Researcher: The target is a sensor histidine kinase from Actinomycetes, possibly just one domain of it: ELDHAAAEAGRLIDDLREVAWRIYPSVLDEQGLAAALRGLSAHTVVPLQLDIDLDHEPPPEVAAATYFVVAESVTNAAKHSGAEQVSITVRTTPGTITATVHDNGRGGADPGGAGLTGLRWRVAALDGTLDVHSPTGGPTVLTAELPCAS

The starting design is a 69-residue minibinder: HLELTADSSGRVTLYFESLSYRQHLFTRFNLEDYARENAGKYDFEFETFEGEDENGRRVWILIVTATPR

Structure prediction before any mutation:
């Protein structure tokens, strides 16, 4: 079974490389969260409406989690929703960053699905909350709130 | 900097080194999601370290080991 183990390891290596190269835009390091979010339009087949109002650059963990939540939500809308448009709002308020992703698709997102569970896990690890409202027939609205204290 | 190796048992080790803590976290998040989706096939172990590159600059290091079940 050495040939099977070598072939299986090769496939795992390819998968892990692809995941590791999934990508953090270098712009998040170089230019910050707002620039990275604005760059999502270049990678998305569905039109994005962005409203970004940050008083300050959030701490690295919060910025990465916010970007991750928004990017994954946009991917879900593009793949599963049939949406014609996705609206994204990211705003700071005292002590908090709030990201809202609204798509005008067909709704019915599975709150227990693997993708949403992963997002909840990431947000909860930073003492944040994730709300998803996705009735059948739409729309889908996802709201993440993350503490953004110094 | 990304390195991937496999041993004769099919265990795969991923080494990822970044000068950016944000890049480190993003890569770790993505790999943790992959690990969760594939936990039936592999046991994953995650280790993180701070170190220095060859120029003395602080780096964040992620080591992920995937072992077939």
């Amino acid at each position: 079974e050495l040939d099977h183990a070598a072939a299986e390891a090769g496939r795992l290596i390819d998968d892990l490389r692809e995941v590791a190269w999934r990508i953090y835009p270098s712009v998040l390091d170089e230019q910050g969260l707002a620039a990275a979010l604005r760059g999502l339009s270049a990678h998305t087949v569905v039109p994005l409406q962005l409203d970004i109002d940050l008083d300050h650059e959030p701490p690295p963990e919060v910025a990465a989690a916010t970007y991750f939540v928004v990017a994954e939500s946009v991917t879900n809308a593009a793949k599963h929703s049939g949406a014609e448009q996705v609206s994204i709002t990211v705003r700071t308020t005292p002590g908090t960053i709030t990201a809202t992703v609204h798509d005008n698709g067909r709704g019915g997102a599975d709150p227990g699905g693997a993708g949403l569970t992963g997002l909840r896990w990431r947000v909860a690890a930073l003492d944040g909350t994730l709300d998803v409202h996705s009735p059948t027939g739409g729309p889908t609205v996802l709201t993440a709130e993350l503490p953004c204290a110094s | 900097h990304l390195e991937l190796t496999a041993d004769s048992s099919g265990r795969v080790t991923l080494y990822f080194e970044s000068l950016s803590y944000r890049q480190h976290l993003f890569t770790r998040f993505n790999l943790e999601d992959y690990a969760r989706e594939n936990a039936g096939k592999y046991d994953f172990e995650f280790e993180t370290f701070e170190g220095e590159d060859e120029n003395g600059r602080r780096v964040w290091i992620l080591i992920v080991t995937a072992t077939p079940r």

Where does it sit?

Modeller: On a mostly helical surface. The binder's first two strands cover target A9, L12, I13, L16 and R17. Its helix runs past target Y24, L28, P60, A64 and F68, with acidic side chains reaching target R122. All structures and binding effects here are model predictions, not experimental findings. Each design is compared with the reference, the best one so far.

Researcher: What does L4R/L14Q/R22M do to complex formation?

Modeller: It is predicted to be disfavoured. In the reference, the binder's strand residues L4 and L14 both touch target L16, while its helix residue R22 forms a salt bridge with target E57. The variant cannot be placed reliably. Polar groups on a hydrophobic patch are a plausible cost, but the swaps can't be separated.

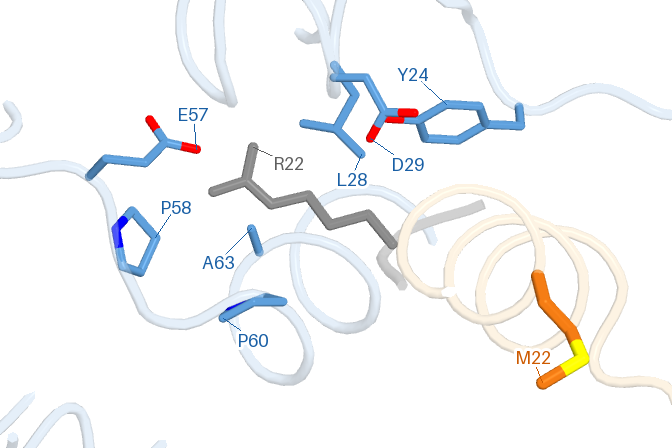
R22M laid onto the earlier pose near target Y24, L28, E57 and P60, with the old side chain gray, the new one orange and target residues blue. Dashes in these pictures mark polar contacts in a single prediction; only those that persist from model to model count as bonds in the text.

Researcher: If L4A were built, would it beat the reference?

Modeller: Probably not; they are predicted to be even. Alanine keeps the contact with target I13 but no longer reaches L16 or R17. Leucine's full bulk seems dispensable here, and the reference stays.

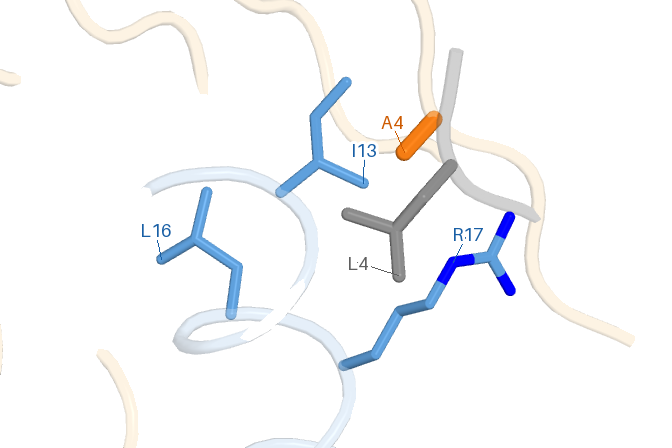
L4A beside target I13, L16 and R17.

Researcher: How does L2F/Q23W/R36K change binding?

Modeller: It is predicted to erode it. Binder L2, on the first strand, lies against target R17, A20 and W21. In the binder's helix, Q23 touches target Y24, and R36 sits near the like-charged target R122. Larger rings may crowd the site, and lysine keeps the positive charge, but no dependable pose emerges to check this.

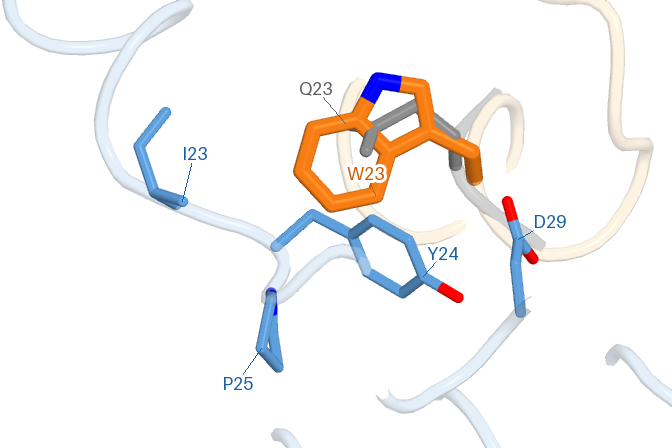
Q23W laid onto the earlier pose beside target I23, Y24, P25 and D29.

Researcher: Is F29L/L31I/E32D enhancing, neutral or detrimental for affinity?

Modeller: Detrimental, by prediction. All are in the binder's helix: F29 nestles among target A64, A65, F68 and R122, L31 touches target V19, and E32 pairs with target R122. The variant's placement is uncertain. Though conservative, these swaps remove a ring, move a branch point and shorten an acid's reach, any of which could matter.

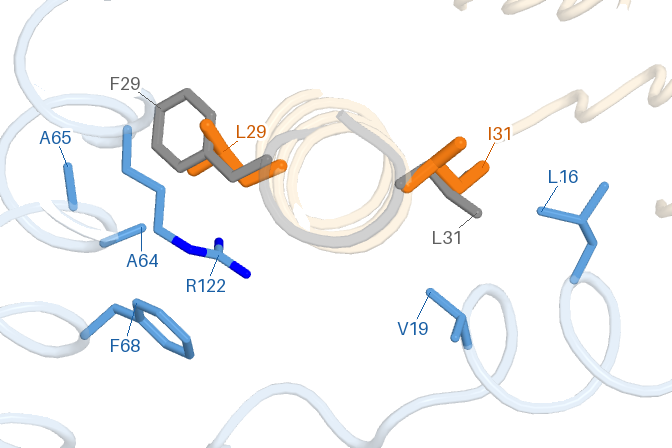
F29L/L31I with target V19, A64, A65, F68 and R122.

Researcher: What is the effect of D33T on complex formation?

Modeller: It is predicted to leave it about the same. Binder D33 forms a salt bridge with target R122, whereas threonine makes no lasting contact, and binder F29 loses its backbone hydrogen bond to that arginine. Binder E32 still supplies an acid, which may explain the tolerance. The swap isn't kept.

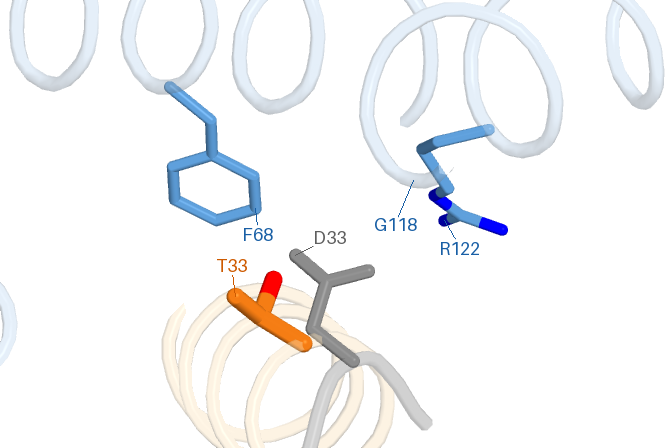
D33T near target F68, G118 and R122.

Researcher: Would T27V outdo the reference?

Modeller: Most likely, yes, on the predictions. This helix position rests on target A20 before and after, and binder N30 gains contact with target V19. Valine replaces threonine's hydroxyl with a methyl, which probably suits a nonpolar alanine neighbour better. This becomes the reference.

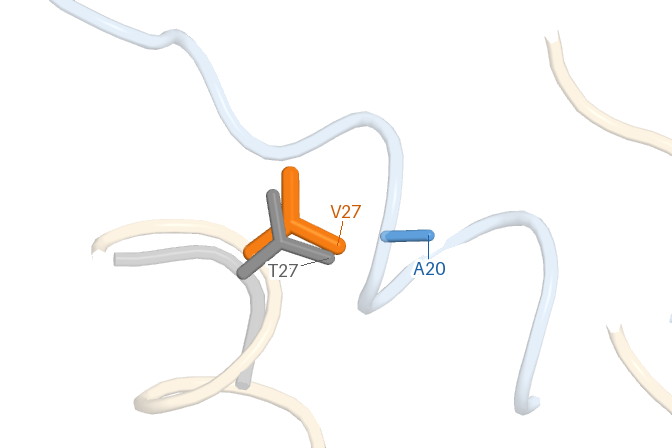
T27V against target A20.

Researcher: What does L31I/E32G/A66M do to binding?

Modeller: It is predicted to erode it severely. Binder L31 touches target V19 and binder E32 pairs with target R122, while binder A66, on the fourth strand, only grazes target L12. The variant finds no convincing arrangement. Glycine removes the charge and can destabilise a helix, though the other swaps may share the blame.

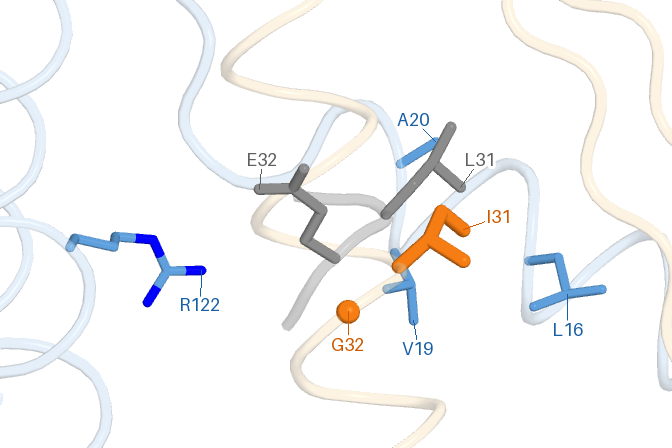
L31I/E32G with target L16, V19, A20 and R122.

Researcher: How would you classify A6L/F29Q/E32Q?

Modeller: As detrimental to predicted affinity. Binder A6, on the first strand, just brushes target A9 and I13, so leucine may lack room. The glutamines replace the ring beside target F68 and the acid facing target R122. Losing both could hurt, but the modelled complex is too uncertain to show it.

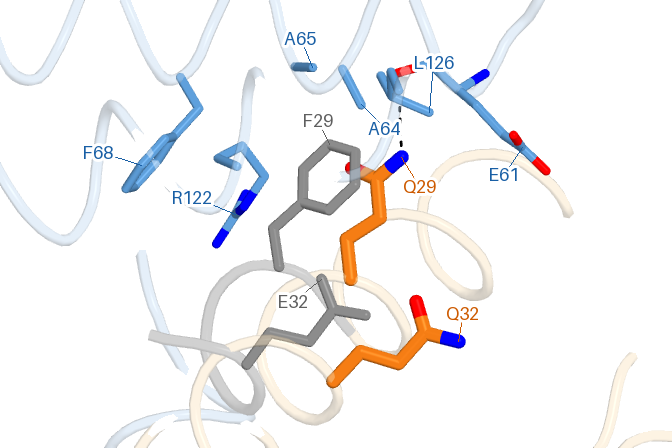
F29Q/E32Q near target A64, A65, F68 and R122.

Researcher: Does A6V/S20K/Y42F favour the complex?

Modeller: The complex is predicted to be disfavoured. Valine enlarges that same binder position 6, lysine replaces the loop serine that hydrogen-bonds to target D29, and phenylalanine removes the hydroxyl from a strand tyrosine touching target L12. Lysine could in principle pair with D29, but no trustworthy pose results, so the cause stays open.

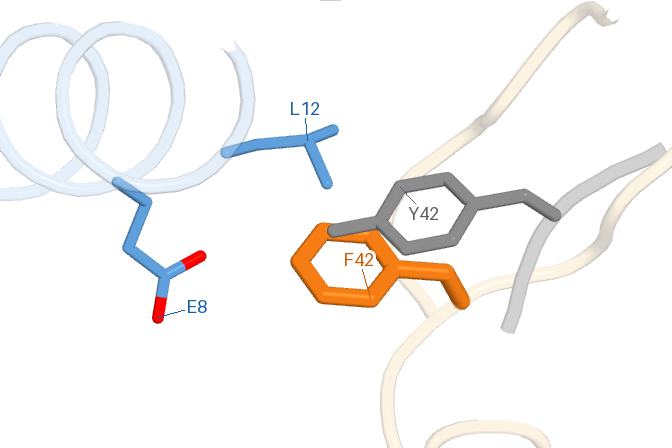
Y42F beside target E8 and L12.

Researcher: Would L14A/L25K/L31N bind better than the reference?

Modeller: Probably not; it is predicted to fall far short. Binder L14 now only skims target L16 and A20, while binder L25 lies on target E61 and A64, and binder L31 on target V19. The variant has no clear docking position. Stripping out these leucines together probably costs too much hydrophobic packing.

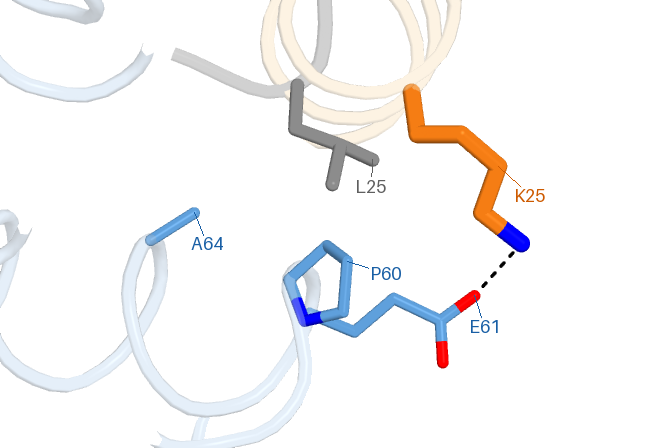
L25K near target P60, E61 and A64.

Researcher: How does S20F alone affect binding?

Modeller: It erodes predicted binding. The binder's loop serine hydrogen-bonds to target D29, whereas phenylalanine can only lean against it. Binder R22 also loses touch with target Y24. A carboxylate presumably prefers a small hydrogen-bond donor to a nonpolar ring.

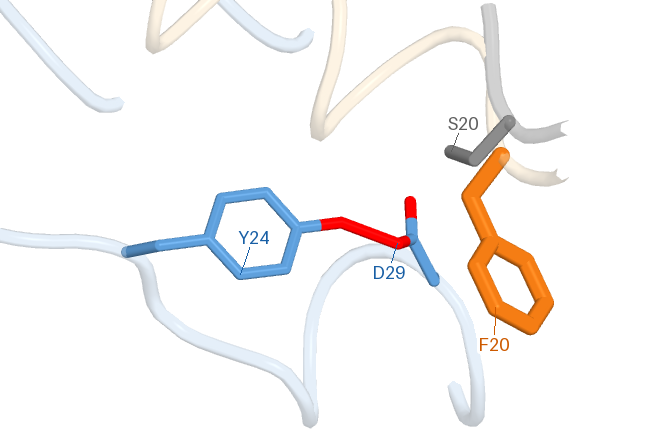
S20F beside target Y24 and D29.

Researcher: Where does R22Y fall: enhancing, neutral or detrimental?

Modeller: It is predicted to be strongly enhancing. The binder's arginine touches target Y24, L28 and P60 and forms a salt bridge with E57. Tyrosine gives up Y24 and E57, keeps L28 and P60, and adds D29, A63 and A64. Nearby, binder L25 gains target P60, and binder F26 gains target L28. I infer that this largely nonpolar patch values a broad ring above an ion pair. This is the new reference.

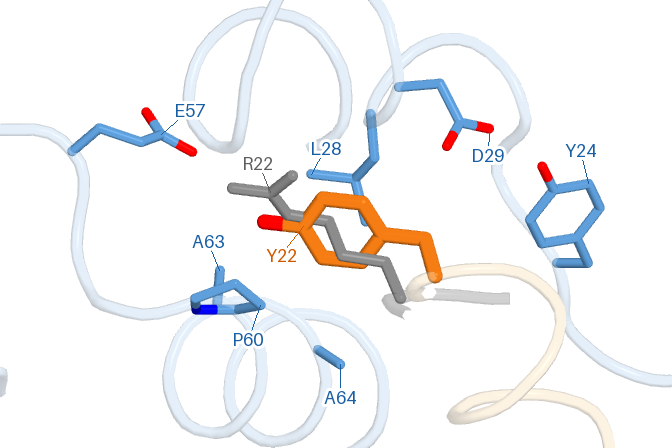
R22Y among target L28, D29, E57, P60, A63 and A64.

Researcher: What happens to complex formation with E45D?

Modeller: It is predicted to be disfavoured. Neither acid, on the binder's third strand, holds a contact with the target. Packing shifts elsewhere: binder L4 loses target L16 and R17, and binder F16 moves from target W21 to A20. Aspartate generally suits strands less well, but the contacts don't clearly explain the result.

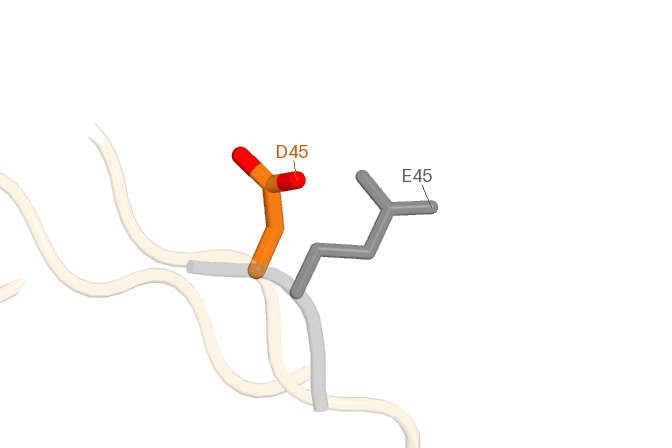
E45D, with no target residue close enough to be drawn.

Researcher: Would a design with L25Y come out ahead?

Modeller: Probably not; the prediction puts it far behind. The binder's leucine spans target P60, E61 and A64, while tyrosine retains only A64. Binder Y21 also loses its hydrogen bond to target E61, and binder F26 loses target I23. Despite some new contacts elsewhere, the ring seems too bulky to let the helix seat as before.

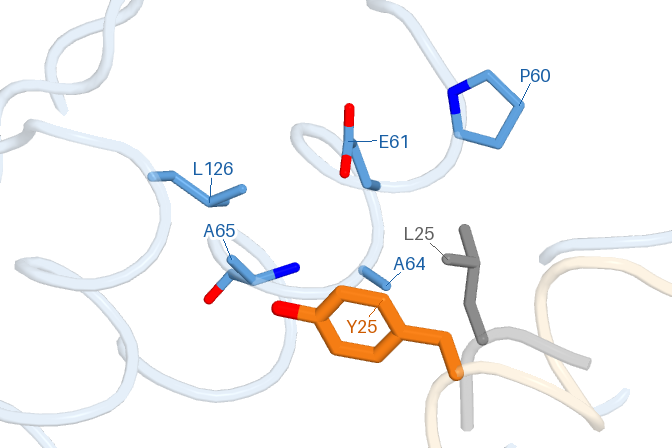
L25Y near target P60, E61, A64 and A65.

Researcher: What does H1M/Q23E/W60Y do for binding?

Modeller: It is predicted to boost it. Binder positions 1 and 60, both on strands, make no persistent target contact before or after. Binder E23 keeps glutamine's packing against target W21 and Y24 and adds a hydrogen bond to W21, whose indole NH is a natural partner for a carboxylate. Binder L2 and L14 also regain target W21 and L16, respectively. The new bond is a plausible contributor, but no swap is isolated. All three enter the reference.

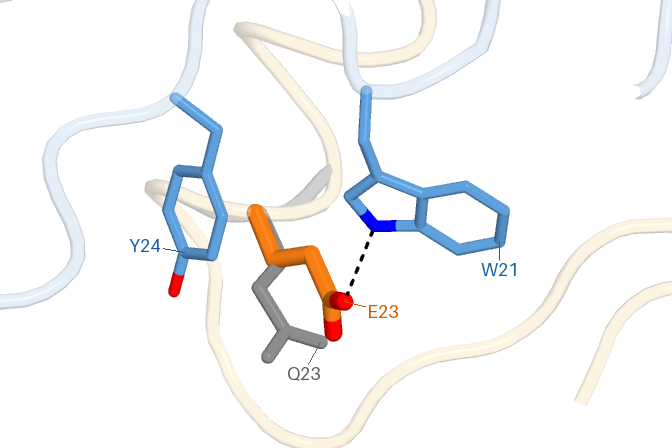
Q23E beside target W21 and Y24.

Researcher: And how would you class S8M?

Modeller: Neutral for predicted affinity. The binder's loop serine is at the fringe of target L2 and A5, and methionine only grazes target L2. There seems little to grip here, so the swap isn't kept.

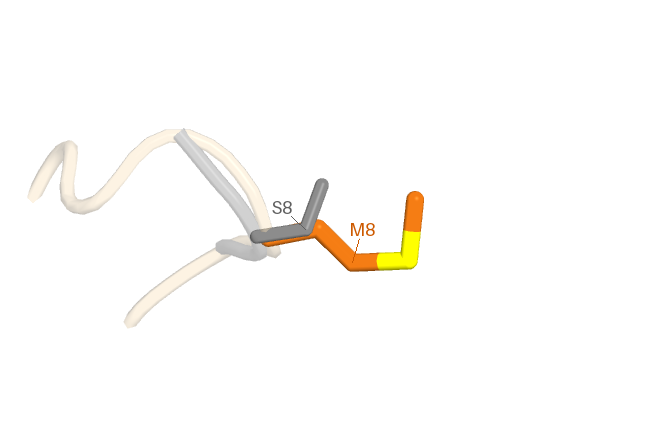
S8M, with no target residue near enough to be drawn.

Researcher: Which design is best overall?

Modeller: The one carrying H1M/R22Y/Q23E/T27V/W60Y, predicted to bind far better than the start, with a confidently modelled interface: MLELTADSSGRVTLYFESLSYYEHLFVRFNLEDYARENAGKYDFEFETFEGEDENGRRVYILIVTATPR

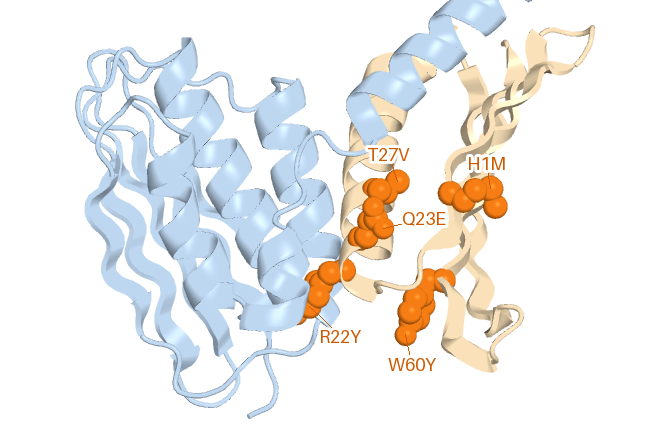
The whole final complex, with the target pale blue, the binder pale orange and side chains that differ from the start as orange spheres.

Researcher: So what does this target want from a binder?

Modeller: The predictions favour a helix with closely fitted nonpolar side chains. Single swaps support tyrosine at binder 22, over target L28, P60, A63 and A64; leucine at 25, beside target P60 and E61; and valine at 27, on target A20. They also favour serine at 20, donating a hydrogen bond to target D29.

The modelled interface further rests on binder F26 and F29 around target A64 and F68, and on binder V12, L31 and Y34 along the target's first helix. Binder E23 bonds to target W21, and binder E32 pairs with target R122. None of these is tested alone. Binder positions 4, 8 and 33 tolerate the single swaps tried.

The predictions argue against phenylalanine at binder 20, tyrosine at 25 and aspartate at 45, although that last position lies off the interface. They also disfavour making several hydrophobic contacts polar at once, and every combination that alters binder F29, L31 or E32 fares worse.